Interviewer: How does a binder grip a surface of oily helix side chains bordered by aromatic and charged loops? That is the problem at this site on an HNH endonuclease from Caloramator, and our binder is a nanobody.

The target sequence is: MFIDPKFKIALKCKECGKFKVFDIDLFKEKLGSFHCDCKNNILNYGIKGANIILEADCVFCNKKHRLKFKVRDIIEKPLKIINCPFTDFEIIFAGKNNSVDDIISKYESDMIELLKLLGFDIQVNLRRF

The starting nanobody is: QVQLVETGGGLVQAGGSLRLSCAASGNNVYIYPAGWFRQAPGKQRELVAAITEGGRTNYADSVKGRFTISRDNTKGSVYLQMNSLKPEDTAVYYCAAHLQARGRAAGTYWGRGTQVTVSS

Modelled complex:
Amino acid sequence: MFIDPKFKIALKCKECGKFKVFDIDLFKEKLGSFHCDCKNNILNYGIKGANIILEADCVFCNKKHRLKFKVRDIIEKPLKIINCPFTDFEIIFAGKNNSVDDIISKYESDMIELLKLLGFDIQVNLRRF
Amino acid sequence: QVQLVETGGGLVQAGGSLRLSCAASGNNVYIYPAGWFRQAPGKQRELVAAITEGGRTNYADSVKGRFTISRDNTKGSVYLQMNSLKPEDTAVYYCAAHLQARGRAAGTYWGRGTQVTVSS
């Protein structure tokens, strides 16, 4: 059986509010730390047996979450959406090919259009990736 | 299905106060950024007040100092406190927000509106 261990993972940085997308290859690295351009550490991951453990700051509840999933549940699906355990809001997007990029692009486009309608300066709300 | 619902409208005398509420039906719903719009008969819909997830606010010049937008993060609700009401404030008031909920596509949603009538 051939398993592709590569996937993308995305979440919002609690400090700057930007979505960040990272590439993970579990055959190359069993541990990782990812930082936003603003230098904030926003995601850590590690492999323990058949499980992946994610540690991330939540933009909705402001708590650090330590979340455990089976590796196969992430790498064998086109998209997995992970929710905050307290608010049930979607906080982490993991997936194959363009599935993560597509969701993030849609979310940011809708957000920009609403902020314009509400009279806010778009440049203040367009953050670097 | 999750919907935005406005409440708190009604008839009030000039100089009076009303408090409008905007909430999504259902539990554990995030509705920011959000704003209030109004439309009087024969006029175009106009922005009244808005609030971002970071707490920044924006107000129409015609309501500054009289209206206050606020939020309750625990309930995911947005409020518009309207003081010193004038007949010119008579309109249908609509809530619009970015809505996020389990099993629902994230995006911009509008409520059906609530009537505010200010008598002389």

Designer: It has to cover the hydrophobic patch while finding partners for the polar groups around it. At the start, its framework, CDR1 and CDR2 gather around the target's Leu114, Leu115, Leu117, Leu118 and Phe120, while CDR3 reaches the target's Tyr107 and Asp88. Numbering runs sequentially along each chain, with no antibody scheme. Every structure here, and every gain, loss or tie, is computed rather than measured.

Interviewer: Does Tyr32→Asn, in CDR1, improve complementarity with the target?

Designer: No, predicted binding is about the same. The tyrosine only grazes the target's Met111, and the smaller asparagine meets its Phe129 instead. The ring seems to contribute little in this pose. The starting design remains the current lead.

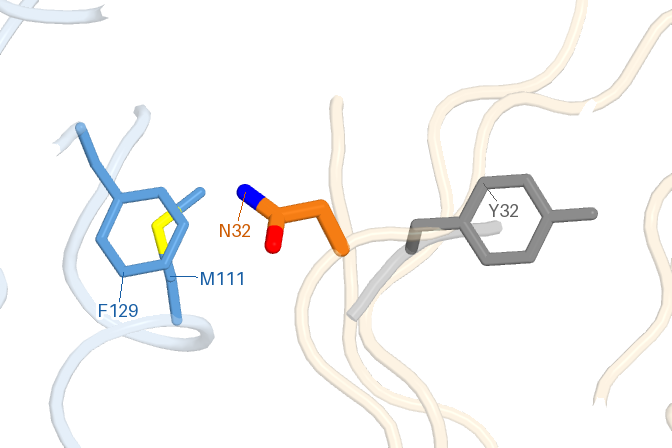
Tyr32→Asn beside the target's Met111 and Phe129, with the old side chain gray, the new one orange and target residues blue. The close-ups each come from a single predicted structure, whose polar contacts are dashed; the text goes by what most predictions agree on, which may be fewer bonds.

Interviewer: Do His98→Tyr and Arg102→Ser, together in CDR3, weaken binding?

Designer: No, they are predicted to strengthen it. His98 lies against the target's Tyr107 and Met111. The larger tyrosine hydrogen-bonds to the backbone of Tyr107 and touches Asp110, Met111 and Phe129, while the serine gives up the arginine's salt bridge to the target's Asp88. The edits arrive together, so neither gets sole credit. Both enter the current lead.

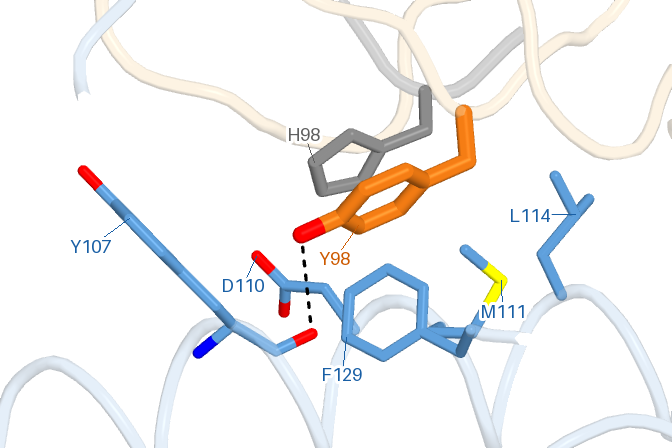
His98→Tyr with the target's Tyr107, Asp110, Met111, Leu114 and Phe129.

Interviewer: Is binding preserved, improved or reduced following Pro33→Val in CDR1?

Designer: Improved, in the prediction. Proline touches the target's Met111, Leu115 and Leu118, and valine trades Met111 for Leu114. A branched hydrocarbon plausibly nests better among those leucines. The binder's Arg56 also settles against the target's Phe120, and its Ala105 against the target's Tyr107. Val33 is carried forward.

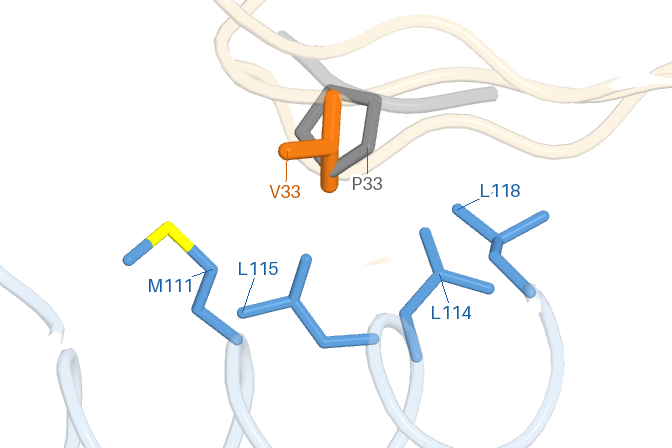
Pro33→Val among the target's Met111, Leu114, Leu115 and Leu118.

Interviewer: If we make Gly35→Asn in CDR1 and Gly103→Glu in CDR3, do we lose affinity?

Designer: Yes, predicted affinity falls sharply, and the variant cannot be placed reliably on the target. In the current lead, Gly35 just brushes the target's Leu118, and Gly103 hydrogen-bonds through its backbone to the target's Asp88. Either spot may lack room for a side chain, and glutamate could repel the aspartate. Both glycines stay.

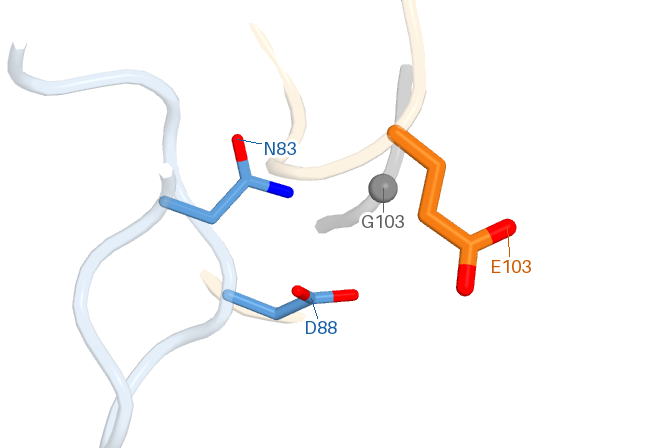
Gly103→Glu near the target's Asn83 and Asp88, with the variant laid onto the earlier design's pose.

Interviewer: Does Gly35→Asn with Gly103→Arg improve complementarity?

Designer: No, predicted binding is far worse, again with no trustworthy pose. Opposite charges at binder position 103 fare alike, so repulsion alone is an unlikely explanation. The shared Asn35 could be responsible, or the loss of a flexible glycine beside the target's Asp88. These variants cannot separate the two.

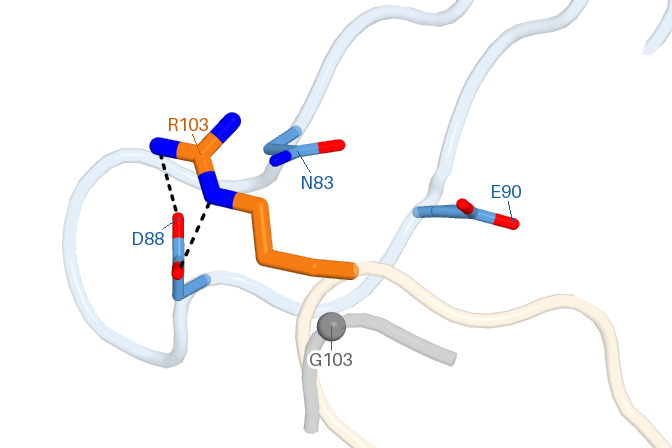
Gly103→Arg near the target's Asn83, Asp88 and Glu90.

Interviewer: Does Tyr98→Thr, in CDR3, weaken binding?

Designer: Yes, the prediction says it does. Threonine still touches the target's Met111, but loses the contact with Asp110 and the hydrogen bond to the backbone of Tyr107. It is probably too short to span that stretch of helix, so Tyr98 stays.

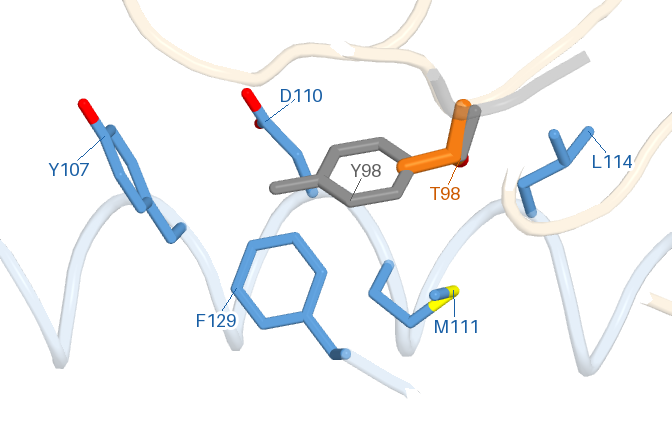
Tyr98→Thr with the target's Tyr107, Asp110, Met111, Leu114 and Phe129.

Interviewer: Is binding preserved, improved or reduced following Tyr30→Lys and Val33→Ile, both in CDR1?

Designer: Preserved, as modelled. Tyr30 rests against the target's Phe60 and Phe89, and lysine keeps only Phe89. Isoleucine retains valine's leucine contacts and adds the target's Met111. A loss and a gain may cancel, or both edits may be harmless. Neither is adopted.

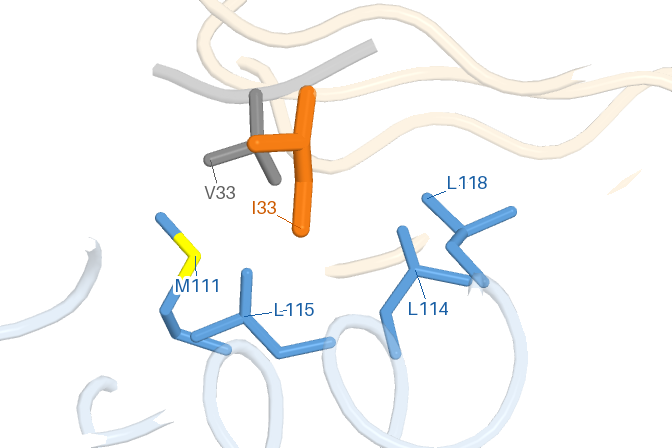
Val33→Ile among the target's Met111, Leu114, Leu115 and Leu118.

Interviewer: If we make Ala50→Thr in CDR2, do we lose affinity?

Designer: Yes, computed affinity falls. Alanine fits against the target's Leu118 and Phe120, whereas threonine holds only Leu118. The binder's Arg56 also leaves Phe120, and its Asn58 loses a hydrogen bond to the Leu118 backbone. I infer that the bulkier, more polar side chain disturbs a snug fit. Ala50 stays.

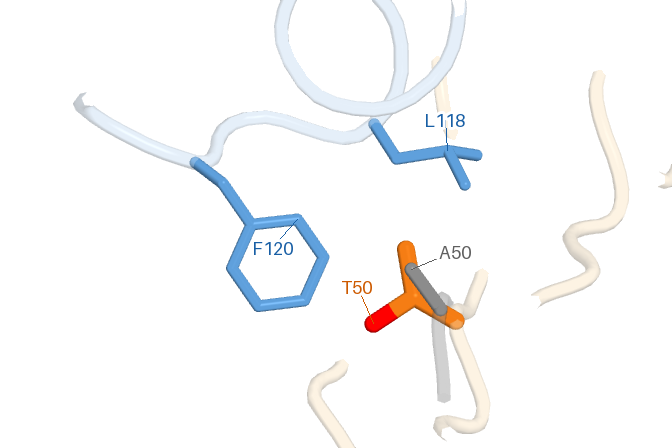
Ala50→Thr against the target's Leu118 and Phe120.

Interviewer: Does Val33→Ile in CDR1, with Glu53→Pro in CDR2, improve complementarity?

Designer: No, predicted binding worsens greatly, and the pose is too uncertain to read contacts from. Isoleucine was tolerated alongside Lys30, so suspicion falls on the proline. Glu53 hardly reaches the target's Phe129, but proline restricts the backbone and removes its amide hydrogen, which could reshape the loop. The current lead stands.

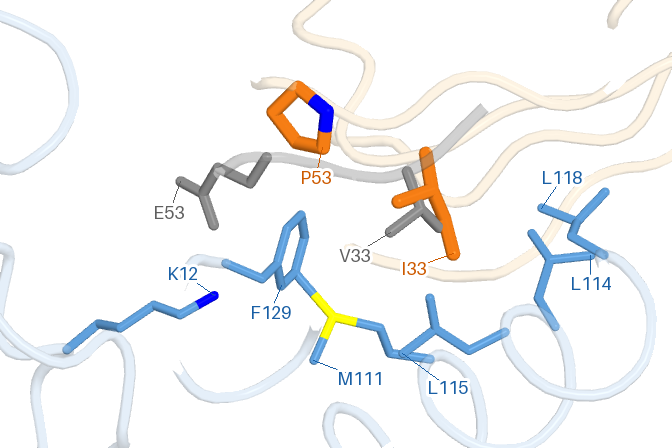
Val33→Ile and Glu53→Pro with the target's Lys12, Met111, Leu114, Leu115, Leu118 and Phe129.

Interviewer: Does Tyr30→Asp, in CDR1, weaken binding?

Designer: Yes, it is expected to. Aspartate keeps the target's Phe89 and gains a salt bridge to Arg128, but loses Phe60. The lysine variant lost Phe60 too and held level, though with Ile33 present. Perhaps a short carboxylate suits this aromatic patch less than lysine's long hydrocarbon stem does. Tyr30 stays.

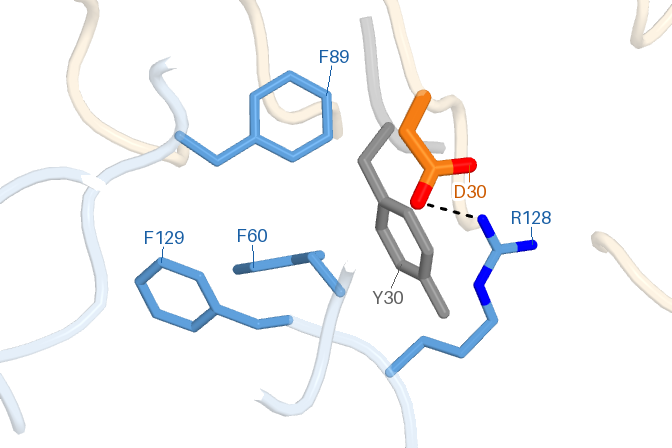
Tyr30→Asp with the target's Phe60, Phe89, Arg128 and Phe129.

Interviewer: Is binding preserved, improved or reduced following Asn28→Ile in CDR1?

Designer: Preserved, according to the prediction. Both side chains only skim the target's Phe89. Extra hydrophobicity presumably earns little at the rim, where it buries so little surface. Asn28 is kept.

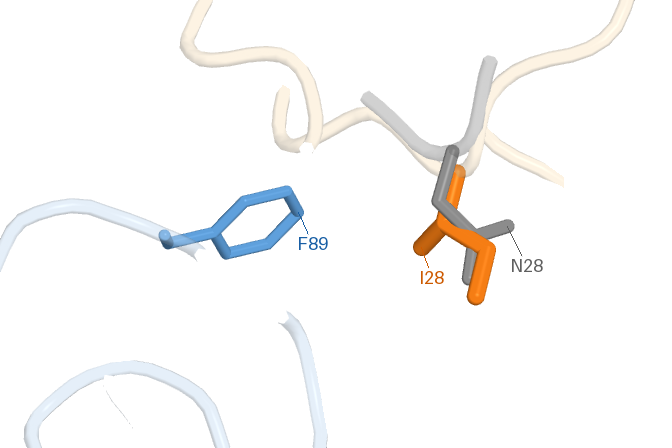
Asn28→Ile beside the target's Phe89.

Interviewer: If we make Ala105→Tyr in CDR3, do we lose affinity?

Designer: Yes, predicted affinity drops steeply. Alanine touches the target's Tyr107, and the new ring also reaches the target's Ile81 and Ile103. But the binder's Gly103 loses its hydrogen bonds to the target's Asp88, and Gln100 parts from the target's Glu90. The ring may win its own contacts by displacing the loop. Ala105 stays.

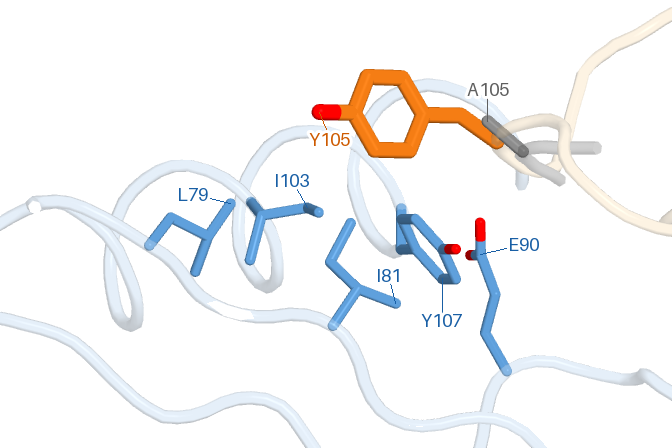
Ala105→Tyr with the target's Leu79, Ile81, Glu90, Ile103 and Tyr107.

Interviewer: Does Tyr98→Lys, in CDR3, improve complementarity?

Designer: No, modelled binding is far worse. Lysine reaches the target's Asp110 and Met111, but shows no salt bridge and loses the hydrogen bond to the Tyr107 backbone. The binder's Ala105 slips off that tyrosine too. Taken with threonine, this suggests that length alone is not enough, and that the ring and its hydroxyl matter. Tyr98 remains.

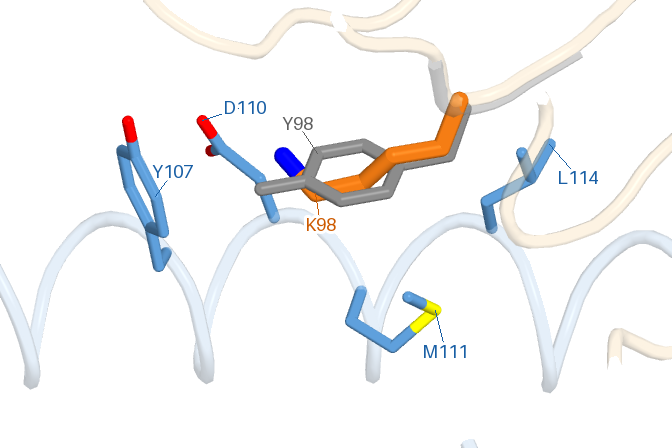
Tyr98→Lys with the target's Tyr107, Asp110, Met111 and Leu114.

Interviewer: Does Tyr32→His, in CDR1, weaken binding?

Designer: Yes, predicted binding weakens. Both rings make only glancing contact with the target's Lys12, Phe60 and Met111, while the binder's Gln100 trades the target's Glu90 for Phe60. The contacts don't explain the loss, especially as asparagine, also polar, was neutral in the starting design. The edit is dropped.

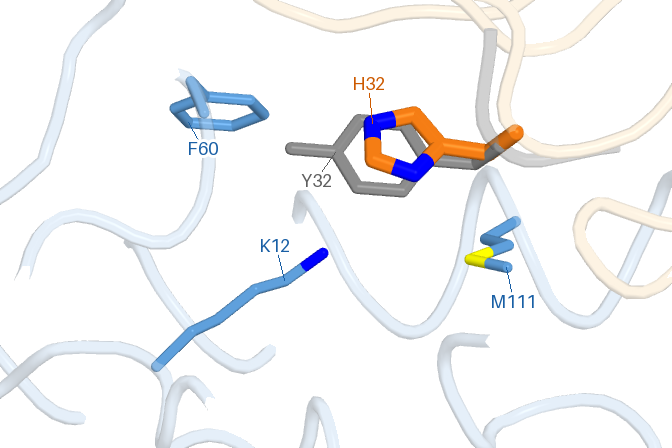
Tyr32→His near the target's Lys12, Phe60 and Met111.

Interviewer: Is binding preserved, improved or reduced following Tyr32→Phe?

Designer: Improved, by the prediction. Without the hydroxyl, the ring goes from grazing the target's Phe60 to sitting against it. In CDR2, Thr52 gains contact with the target's Leu126, and Glu53 forms a backbone-to-backbone hydrogen bond with it, although Gly103 loses a bond to the target's Asp88. A wholly nonpolar ring may settle here better than the polar side chains do. Phe32 joins the current lead.

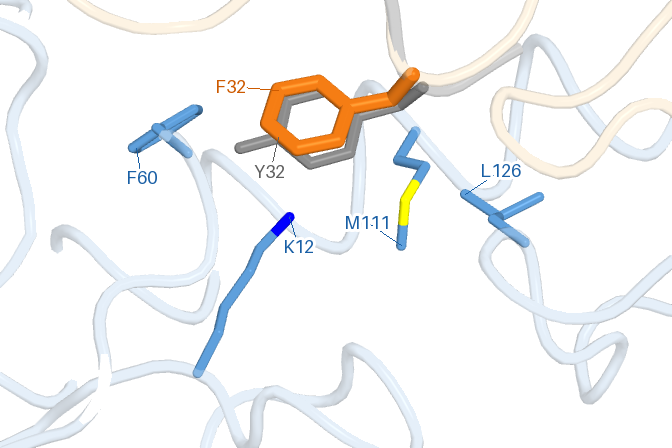
Tyr32→Phe with the target's Lys12, Phe60, Met111 and Leu126.

Interviewer: If we make Arg56→Pro in CDR2, do we lose affinity?

Designer: Yes, expected affinity falls. Arginine lies along the target's Phe120 and Val124, probably using its hydrocarbon stem, while proline scarcely reaches Phe120. The binder's Thr52 also loses the target's Leu126, and Val33 loses Leu118 and Phe120. Shorter reach and a stiffer backbone could both contribute. Arg56 stays.

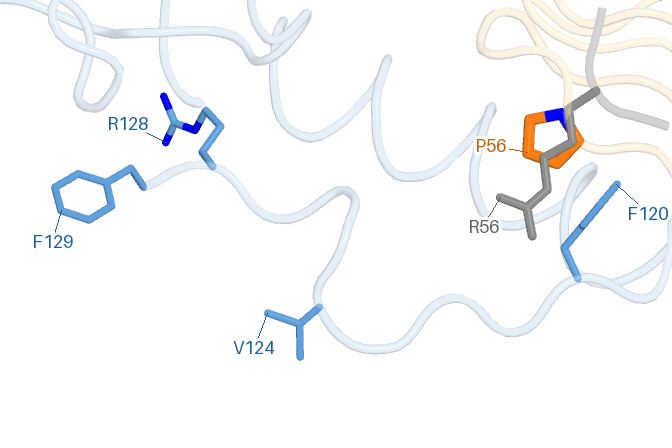
Arg56→Pro with the target's Phe120, Val124, Arg128 and Phe129.

Interviewer: Do Gln100→Trp and Gly107→Asn, both in the binder's CDR3, improve complementarity?

Designer: No, predicted binding is much worse. Tryptophan keeps glutamine's contacts with the target's Phe60 and Phe89 but swaps Glu90 for Lys12. Asparagine, like the glycine, hardly meets the target's Asp110. Meanwhile Thr52 and Glu53 lose their hold on the target's Leu126. Added bulk may shift the whole binder, though neither edit can be singled out, and neither is kept.

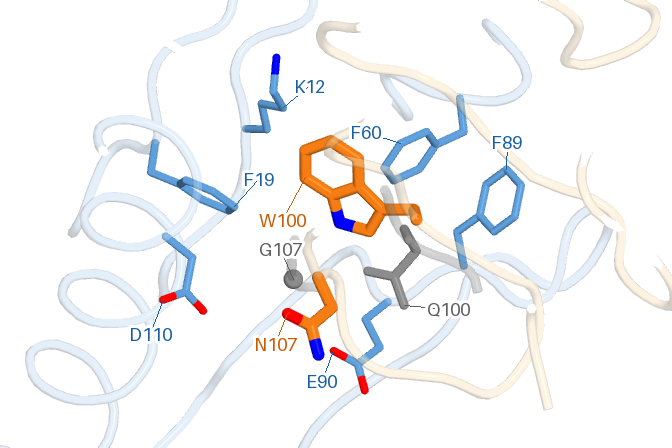
Gln100→Trp and Gly107→Asn with the target's Lys12, Phe19, Phe60, Phe89, Glu90 and Asp110.

Interviewer: Which design comes out best overall?

Designer: The one carrying Tyr32→Phe, Pro33→Val, His98→Tyr and Arg102→Ser. It is predicted to bind far better than the start, and its interface is modelled with confidence.

Its sequence is: QVQLVETGGGLVQAGGSLRLSCAASGNNVYIFVAGWFRQAPGKQRELVAAITEGGRTNYADSVKGRFTISRDNTKGSVYLQMNSLKPEDTAVYYCAAYLQASGRAAGTYWGRGTQVTVSS

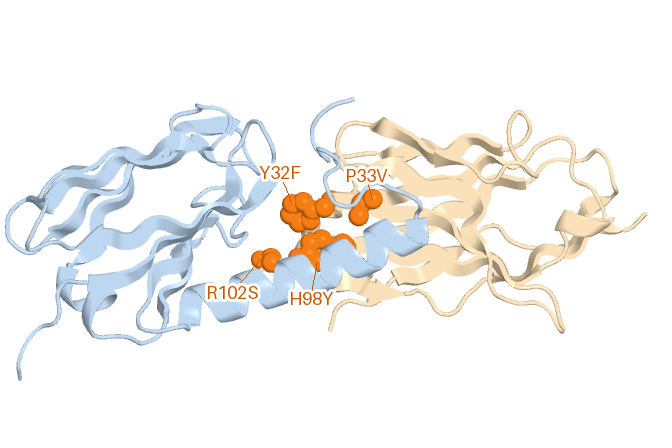
The whole final complex, with the target pale blue, the binder pale orange and the side chains that differ from the start as orange spheres.

Interviewer: So what does this target want from a binder?

Designer: The predictions favor close hydrophobic cover of the target's Leu115, Leu117, Leu118 and Phe120. The binder supplies it with a branched Val33, a small Ala50 and the framework's Phe37, Leu47 and Trp110. They favor aromatic rings at binder positions 30 and 32 against the target's Phe60, with phenylalanine the best tried at 32, and tyrosine at 98 to lie along the helix and hydrogen-bond to its backbone. In CDR2, they favor the long Arg56 over the target's Phe120 and Val124, with Thr52, Glu53 and Gly54 bonding to the backbone of its Leu126.

They disfavor extra bulk at binder positions 50 and 105, aspartate at 30, histidine at 32, threonine or lysine at 98, and proline in CDR2. Replacing the glycines at 35 and 103, or pairing Trp100 with Asn107, also looks costly, though those edits are only seen in combination. A new salt bridge or a larger side chain is no predicted gain in itself, so judge each edit by the contacts its neighbours keep as well.